# Side-chain swaps in a nanobody against an ArsR family transcriptional regulator

The target was a transcriptional regulator of the ArsR family.

Target sequence: MKLLDVAAILKVLGDPTRLKIIKILSDNKERCACELLATFDITQPTLSHHMKILNNFKLVKTKKAGVWNYYTLNRKTMEELKNYMDDLFNTGA

Starting nanobody, numbered sequentially along its chain, as is the target: QLQLVESGGGLVQAGGSMRLSCAASRNIVMYVVGWHRQAPGKQRELVAKIVPIGTDYADSVKGRFTISRDNTKNTVYLQMNSLKVEDTAVYYCAAEEVETEETYWGQGTQVTVSS

The predicted pose of the binder on its target:
């Protein structure tokens, strides 16, 4: 994961709603769009916008089952981001 | 107002290779950049797209095409290998800004695969 990739991901996570979505998904439970809508005071199009961004940046995985989308955290991306940040903060220790 | 300029198209024999380039007028890190194609009489279809940490491909091109990006040159590439006659199309570069979803298109470049 390169510096510019991390910078882009940090911009995406800088949105409070997207950061809260990531926090909710951090328990590694699969969540449906219906559950996320019930948690946030936002519209379906607004949620869809946020989830599209998170999916395009590989921060979440999306599965469609019937009429609903289901989401999980992309742990590989999160581990790569964590490792980058760990290196950044511990350089010269 | 992002400008995109495609290059690299032309005539190639089946089984051959070709590389398309999409030069952007400014930094494209916060864009979803993709190659689309439109064959005669068909609808335009997504071929490949690239984001900061990932790529996606249409099933018809997986294993044959590779999308890549050079952020220092603001350029996205499509390497096309093992070309088939059915790959003949006009290929378009498109960039969608992440936050606004505004999409910018290039003018397209013709790829013709002869048997």
């Amino acid at each position: 994961m390169k510096l510019l990739d991390v910078a882009a991901i940090l911009k995406v996570l800088g949105d409070p709603t997207r950061l809260k979505i990531i926090k909710i998904l951090s328990d590694n439970k699969e969540r449906c769009a219906c559950e996320l809508l019930a948690t946030f005071d936002i519209t379906q199009p607004t949620l869809s916008h946020h989830m599209k961004i998170l999916n395009n940046f590989k921060l979440v995985k999306t599965k469609k089952a019937g009429v609903w989308n289901y989401y999980t955290l992309n742990r590989k991306t999160m581990e790569e981001l964590k490792n980058y940040m760990d290196d950044l903060f511990n350089t010269g220790a | 107002q992002l400008q995109l300029v495609e290059s690299g198209g032309g005539l190639v024999q089946a089984g051959g290779s070709m590389r398309l380039s999409c030069a952007a007028s400014r930094n494209i890190v916060m864009y979803v950049v993709g190659w689309h194609r439109q064959a005669p009489g068909k609808q335009r279809e997504l071929v490949a797209k690239i984001v900061p940490i990932g790529t996606d491909y249409a099933d018809s091109v997986k294993g044959r095409f590779t999308i890549s990006r050079d952020n220092t040159k603001n350029t996205v590439y499509l390497q096309m290998n093992s070309l088939k006659v059915e790959d003949t199309a006009v290929y378009y570069c498109a960039a969608e800004e992440v936050e606004t979803e505004e999409t910018y298109w290039g003018q397209g470049t013709q790829v013709t695969v002869s048997s």

Every structure here, and every gain, loss or lack of effect, was computed rather than measured.

## 1. E96->W

Swapping E96 in the binder's CDR3 for tryptophan was predicted to destabilize the complex. The glutamate had formed a salt bridge with target K52, which a bulky, uncharged ring cannot do. The variant could not be placed reliably on the target, so its contacts were unknown. The lost charge, the added bulk or both may have been responsible, and the starting sequence remained the working design.

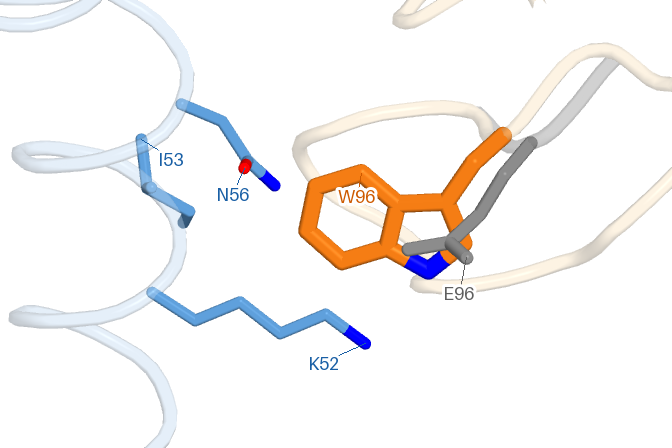
E96->W beside target K52, I53 and N56, with the old side chain in gray, the new one in orange and target residues in blue. Here and below, any dashes link polar atoms that lie close in one sampled model; the text goes by what most predictions agree on, which may be fewer bonds.

## 2. V98->A

Predicted binding was essentially unchanged by V98->A in CDR3. Valine had rested against target I53 and F57, whereas the shorter alanine reached only F57. Binder E101 also picked up a packing contact with target K52. The contact with target I53 therefore seemed dispensable, or was compensated for, but the swap offered no advantage and valine stayed.

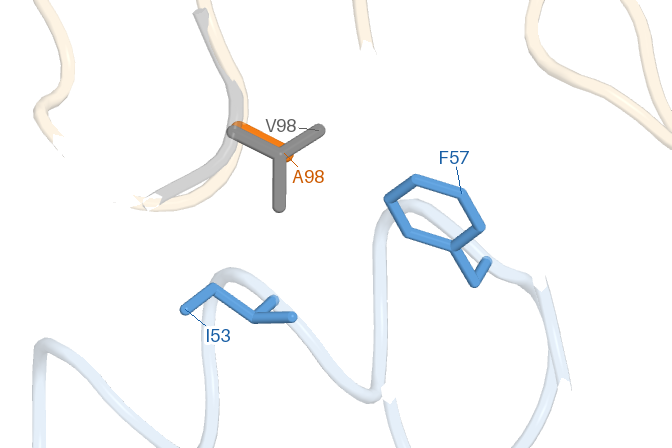
V98->A with target I53 and F57.

## 3. K49->D

The charge reversal K49->D in CDR2 underperformed the working design in silico and was dropped. Lysine had made a hydrogen bond to target N56. Aspartate is much shorter, and its side chain normally cannot donate a hydrogen bond, so loss of that link was a plausible cause. No trustworthy model of the bound variant was obtained to check this.

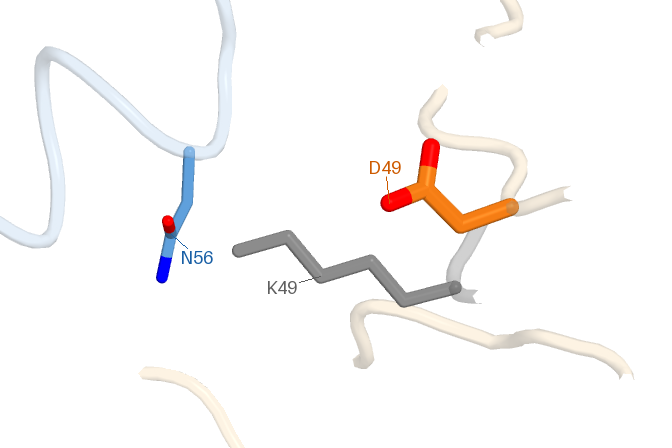
K49->D with target N56.

## 4. P52->R

With P52->R in CDR2, predicted binding stayed about level. Proline had lain against target D5 and F57. Arginine instead contacted target L4, D5 and A8 and formed a salt bridge with D5. Meanwhile, binder V51 lost its contact with target K58, and binder I53 lost target T77. The gains and losses may have cancelled, a reminder to look beyond an attractive new salt bridge. The swap was not adopted.

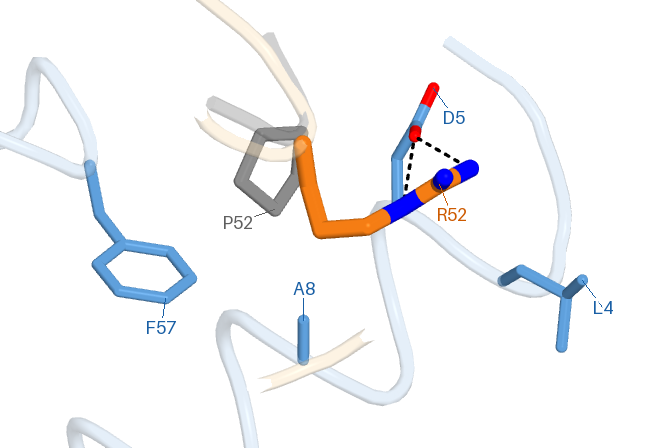
P52->R with target L4, D5, A8 and F57.

## 5. M30->Y

The CDR1 swap M30->Y performed much like the working design in silico. Methionine had fitted against target A8, K11 and F57, a patch made largely nonpolar by a methyl group, a ring and the hydrocarbon stem of lysine. Tyrosine kept these partners and added target V12. There was evidently room for an aromatic side chain, but the extra contact brought no clear benefit, and methionine was retained.

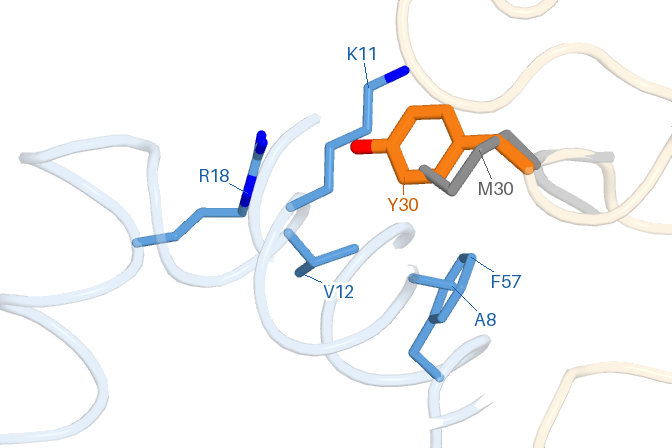
M30->Y with target A8, K11, V12, R18 and F57.

## 6. E99->S

Predicted binding was reduced when E99 in CDR3 became serine. The glutamate had paired with target R18 in a salt bridge, for which serine has neither the charge nor the reach. The variant's position on the target was uncertain, so blaming the missing bridge was an inference. The working design kept E99.

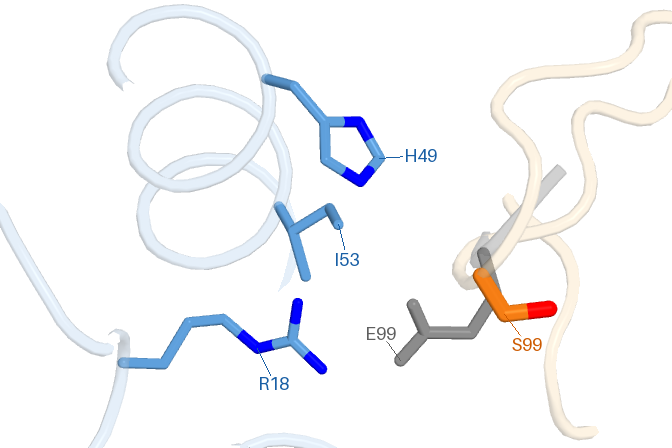
E99->S with target R18, H49 and I53.

## 7. M30->T

Threonine in place of the binder's M30 was predicted to destabilize the complex and was not kept. No dependable bound structure emerged. Threonine is short, polar and branched close to the backbone, so it may have been unable to span target A8, K11 and F57 as both methionine and tyrosine had.

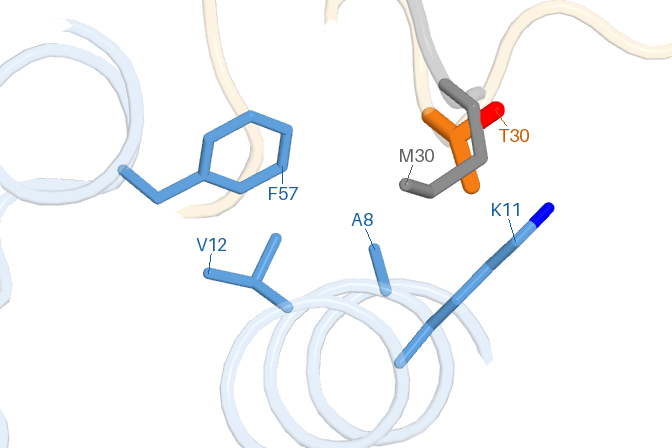
M30->T with target A8, K11, V12 and F57.

## 8. V29->L

In CDR1, V29->L improved predicted binding by a large margin. Valine had contacted only target L4, while leucine, longer by one carbon, reached both L4 and A8. These residues lie about one helical turn apart, and covering the nonpolar surface they share probably accounted for the gain.

Some contacts disappeared as well: binder V51 with target K58, binder I53 with target T77, and the salt bridge from framework R69 to target D5. None of them appeared essential, and L29 entered the working design.

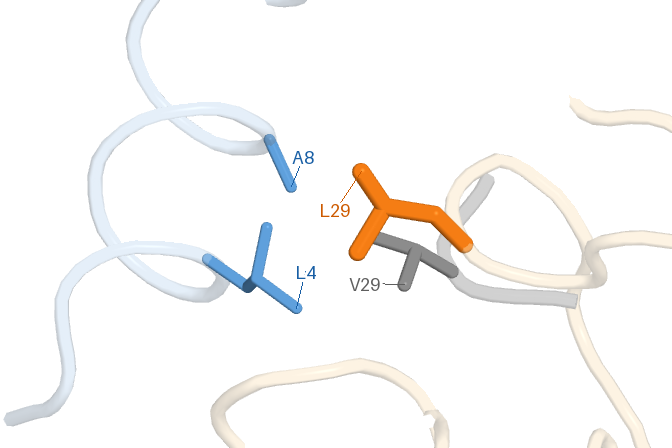
V29->L with target L4 and A8.

## 9. I53->V

Trimming the binder's I53, in CDR2, to valine left predicted binding about the same. In the new working design, isoleucine touched target D5, I9, F57 and K58, and valine preserved all of these contacts. The extra carbon seemed to contribute little, but with nothing gained by removing it, isoleucine stayed.

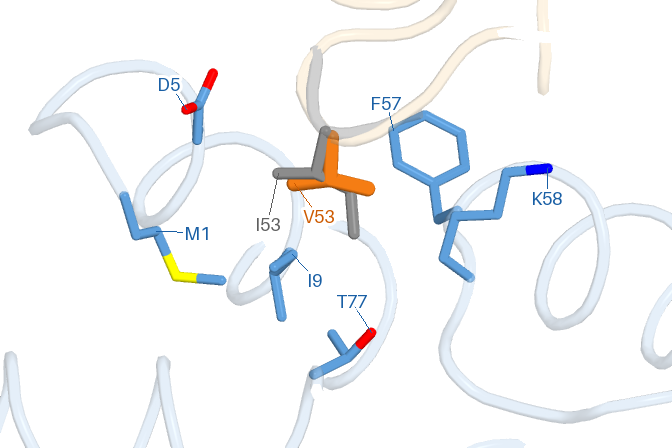
Binder I53->V with target M1, D5, I9, F57, K58 and T77.

## 10. M30->L

The M30->L variant underperformed in silico and was set aside. At this stage methionine contacted target A8 and K11. Leucine kept both and added F57, while binder I53 regained target T77. The contacts did not explain the decline. Along with the threonine and tyrosine results, it suggested that shape or reach mattered at position 30, and that being hydrophobic was not enough.

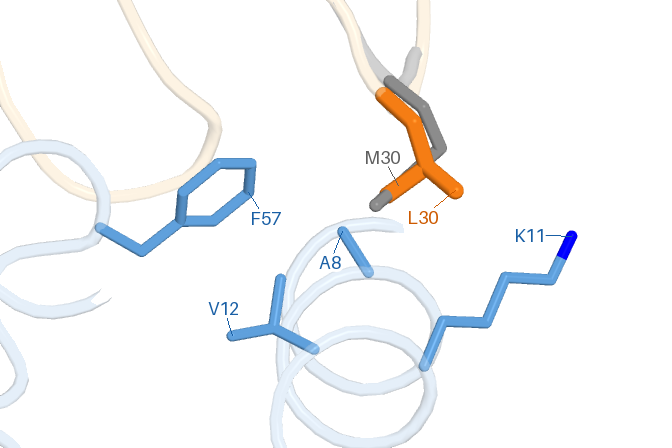
M30->L with target A8, K11, V12 and F57.

## 11. P52->G

Replacing P52 in CDR2 with glycine was predicted to stabilize the complex. Proline had been pressed against target D5, A8 and F57, whereas glycine only grazed D5 and F57. Binder I53 lost its contacts with target I9 and F57, and binder M30 recovered its contact with F57.

These mostly thinner contacts offered no simple explanation. Proline restricts the backbone and glycine frees it, so the loop may have settled into a more comfortable shape. Arginine had also removed the proline without benefit, though in an earlier working design, which hinted at something particular to glycine's size or flexibility. G52 was carried forward alongside L29.

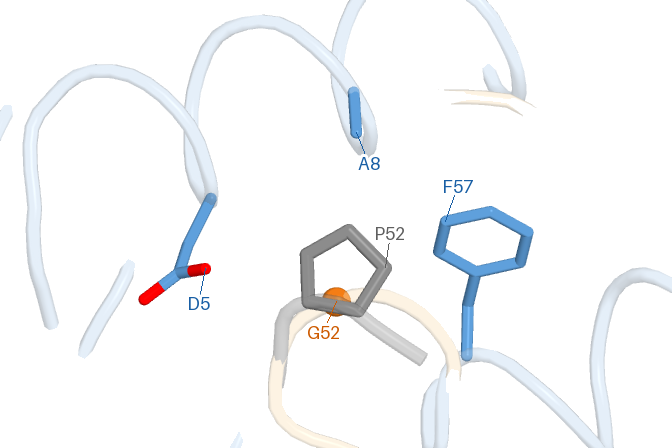
P52->G with target D5, A8 and F57.

## 12. G54->E

Predicted binding was sharply reduced by G54->E in CDR2. Glycine had made only faint contact with target N56 and K58. Glutamate lay against K58 but formed no salt bridge, despite their opposite charges. Elsewhere, binder K49 lost its hydrogen bond to target N56, and binder M30 and V51 both lost target F57. A side chain here may have disturbed the fit of the surrounding loops, and glycine was kept.

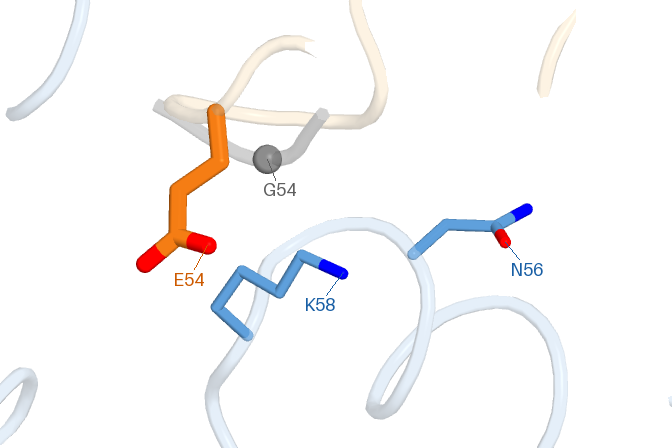
G54->E with target N56 and K58.

## 13. T55->I

The CDR2 swap T55->I outperformed the working design in silico. Threonine had been linked to target K58 by a backbone hydrogen bond, while isoleucine merely brushed that residue, so direct contacts did not account for the improvement. An effect on the nanobody's own packing or loop shape was possible but unproven. I55 joined L29 and G52 in the working design.

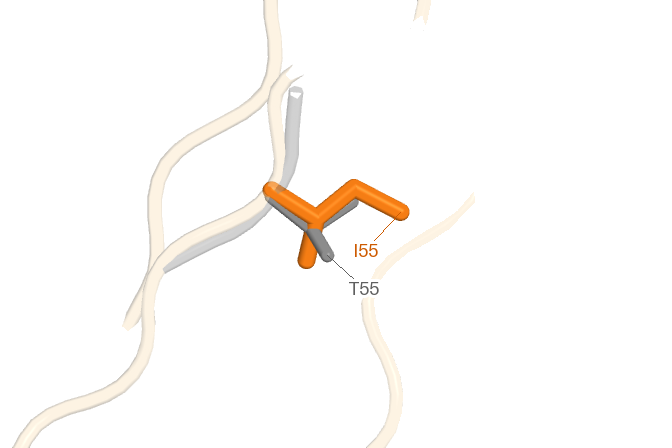
T55->I, with no target residue near enough to be drawn.

## 14. M30->D

Aspartate at binder position 30 reduced predicted binding. It formed a salt bridge with target K11 but gave up methionine's packing against A8, K11 and F57. The neighboring binder L29 also came away from target L4 and A8, and framework N71 lost L4. One charge pair was apparently poor compensation for so much packing along the target helix, and M30 remained.

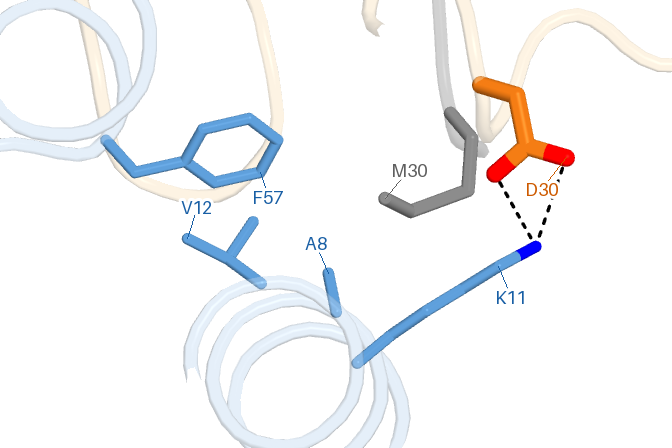
M30->D with target A8, K11, V12 and F57.

## 15. G54->A

The swap G54->A was predicted to destabilize the complex severely and was rejected. Alanine made firmer contact with target K58 than glycine had, but the hydrogen bond from binder K49 to target N56 vanished again, as did the contact between binder I53 and target T77.

Since a methyl group and a glutamate both carried large penalties, charge was unlikely to be the shared cause. More probably, the position lacked room for a side chain or needed backbone angles that glycine adopts most easily.

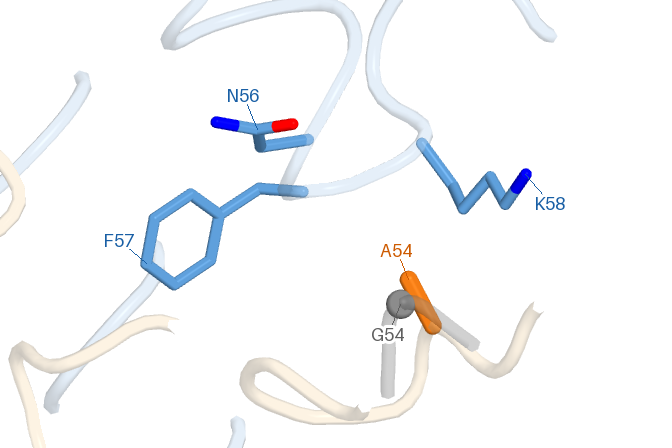
G54->A with target N56, F57 and K58.

## 16. V51->D

In CDR2, V51->D underperformed by a wide margin in silico and was not kept. Valine had sat against target N56 and F57. Aspartate stayed in contact with N56 and hydrogen-bonded to it, but lost F57. Binder I53 gained a backbone-to-backbone hydrogen bond with target N56 and a contact with K58, while losing T77. Also gone were binder K49's hydrogen bond to target N56 and binder D56's salt bridge with target K58.

Placing a carboxylate beside a nonpolar ring probably stripped it of water at a cost that the new hydrogen bonds could not repay, especially with established polar links broken.

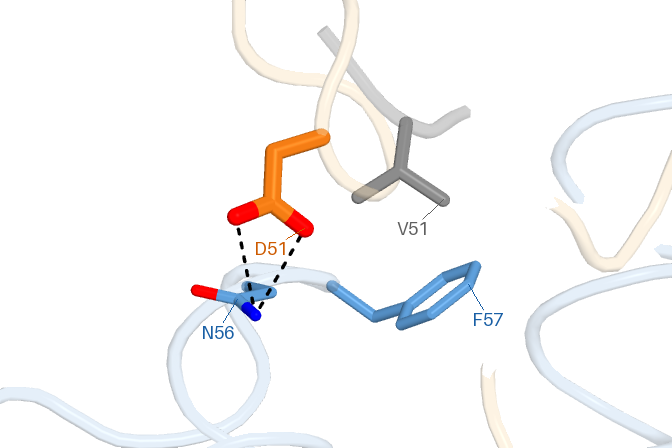
V51->D with target N56 and F57.

## The final design and what the predictions favored

The best design carried V29->L + P52->G + T55->I and far outperformed the starting nanobody in silico, with a confidently modelled interface.

Final sequence: QLQLVESGGGLVQAGGSMRLSCAASRNILMYVVGWHRQAPGKQRELVAKIVGIGIDYADSVKGRFTISRDNTKNTVYLQMNSLKVEDTAVYYCAAEEVETEETYWGQGTQVTVSS

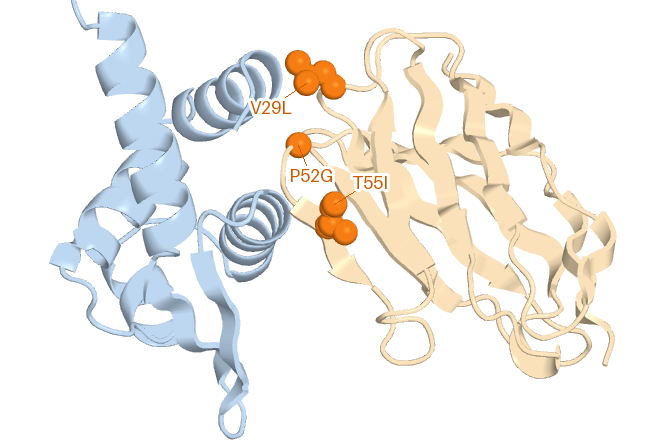
The whole final complex, with the target in pale blue, the binder in pale orange and side chains that differ from the start as orange spheres.

The predictions favored a binder that covered the target's nonpolar surface around L4, A8 and F57. In CDR1, that meant leucine rather than valine at position 29 and methionine at 30, where tyrosine was tolerated but threonine, leucine and aspartate were disfavored. In CDR2, it meant keeping nonpolar V51 against target N56 and F57. Binder positions 53 and 98 each tolerated the smaller nonpolar residue tried. Glycine was preferred at 52 and strongly preferred at 54, and isoleucine was favored at 55, perhaps all for reasons of loop shape.

Around this packing, the favored design offered long, complementary charged side chains: binder K49 to hydrogen-bond with target N56, E96 to pair with target K52, and E99 to pair with target R18. Binder D56 and E101 added salt bridges to target K58 and K52, respectively, though neither was varied. The predictions argued against removing the acids at 96 and 99, reversing the charge at 49, adding a side chain at 54, or trading the nonpolar packing at 30 and 51 for an aspartate, even one that made a new salt bridge or hydrogen bond.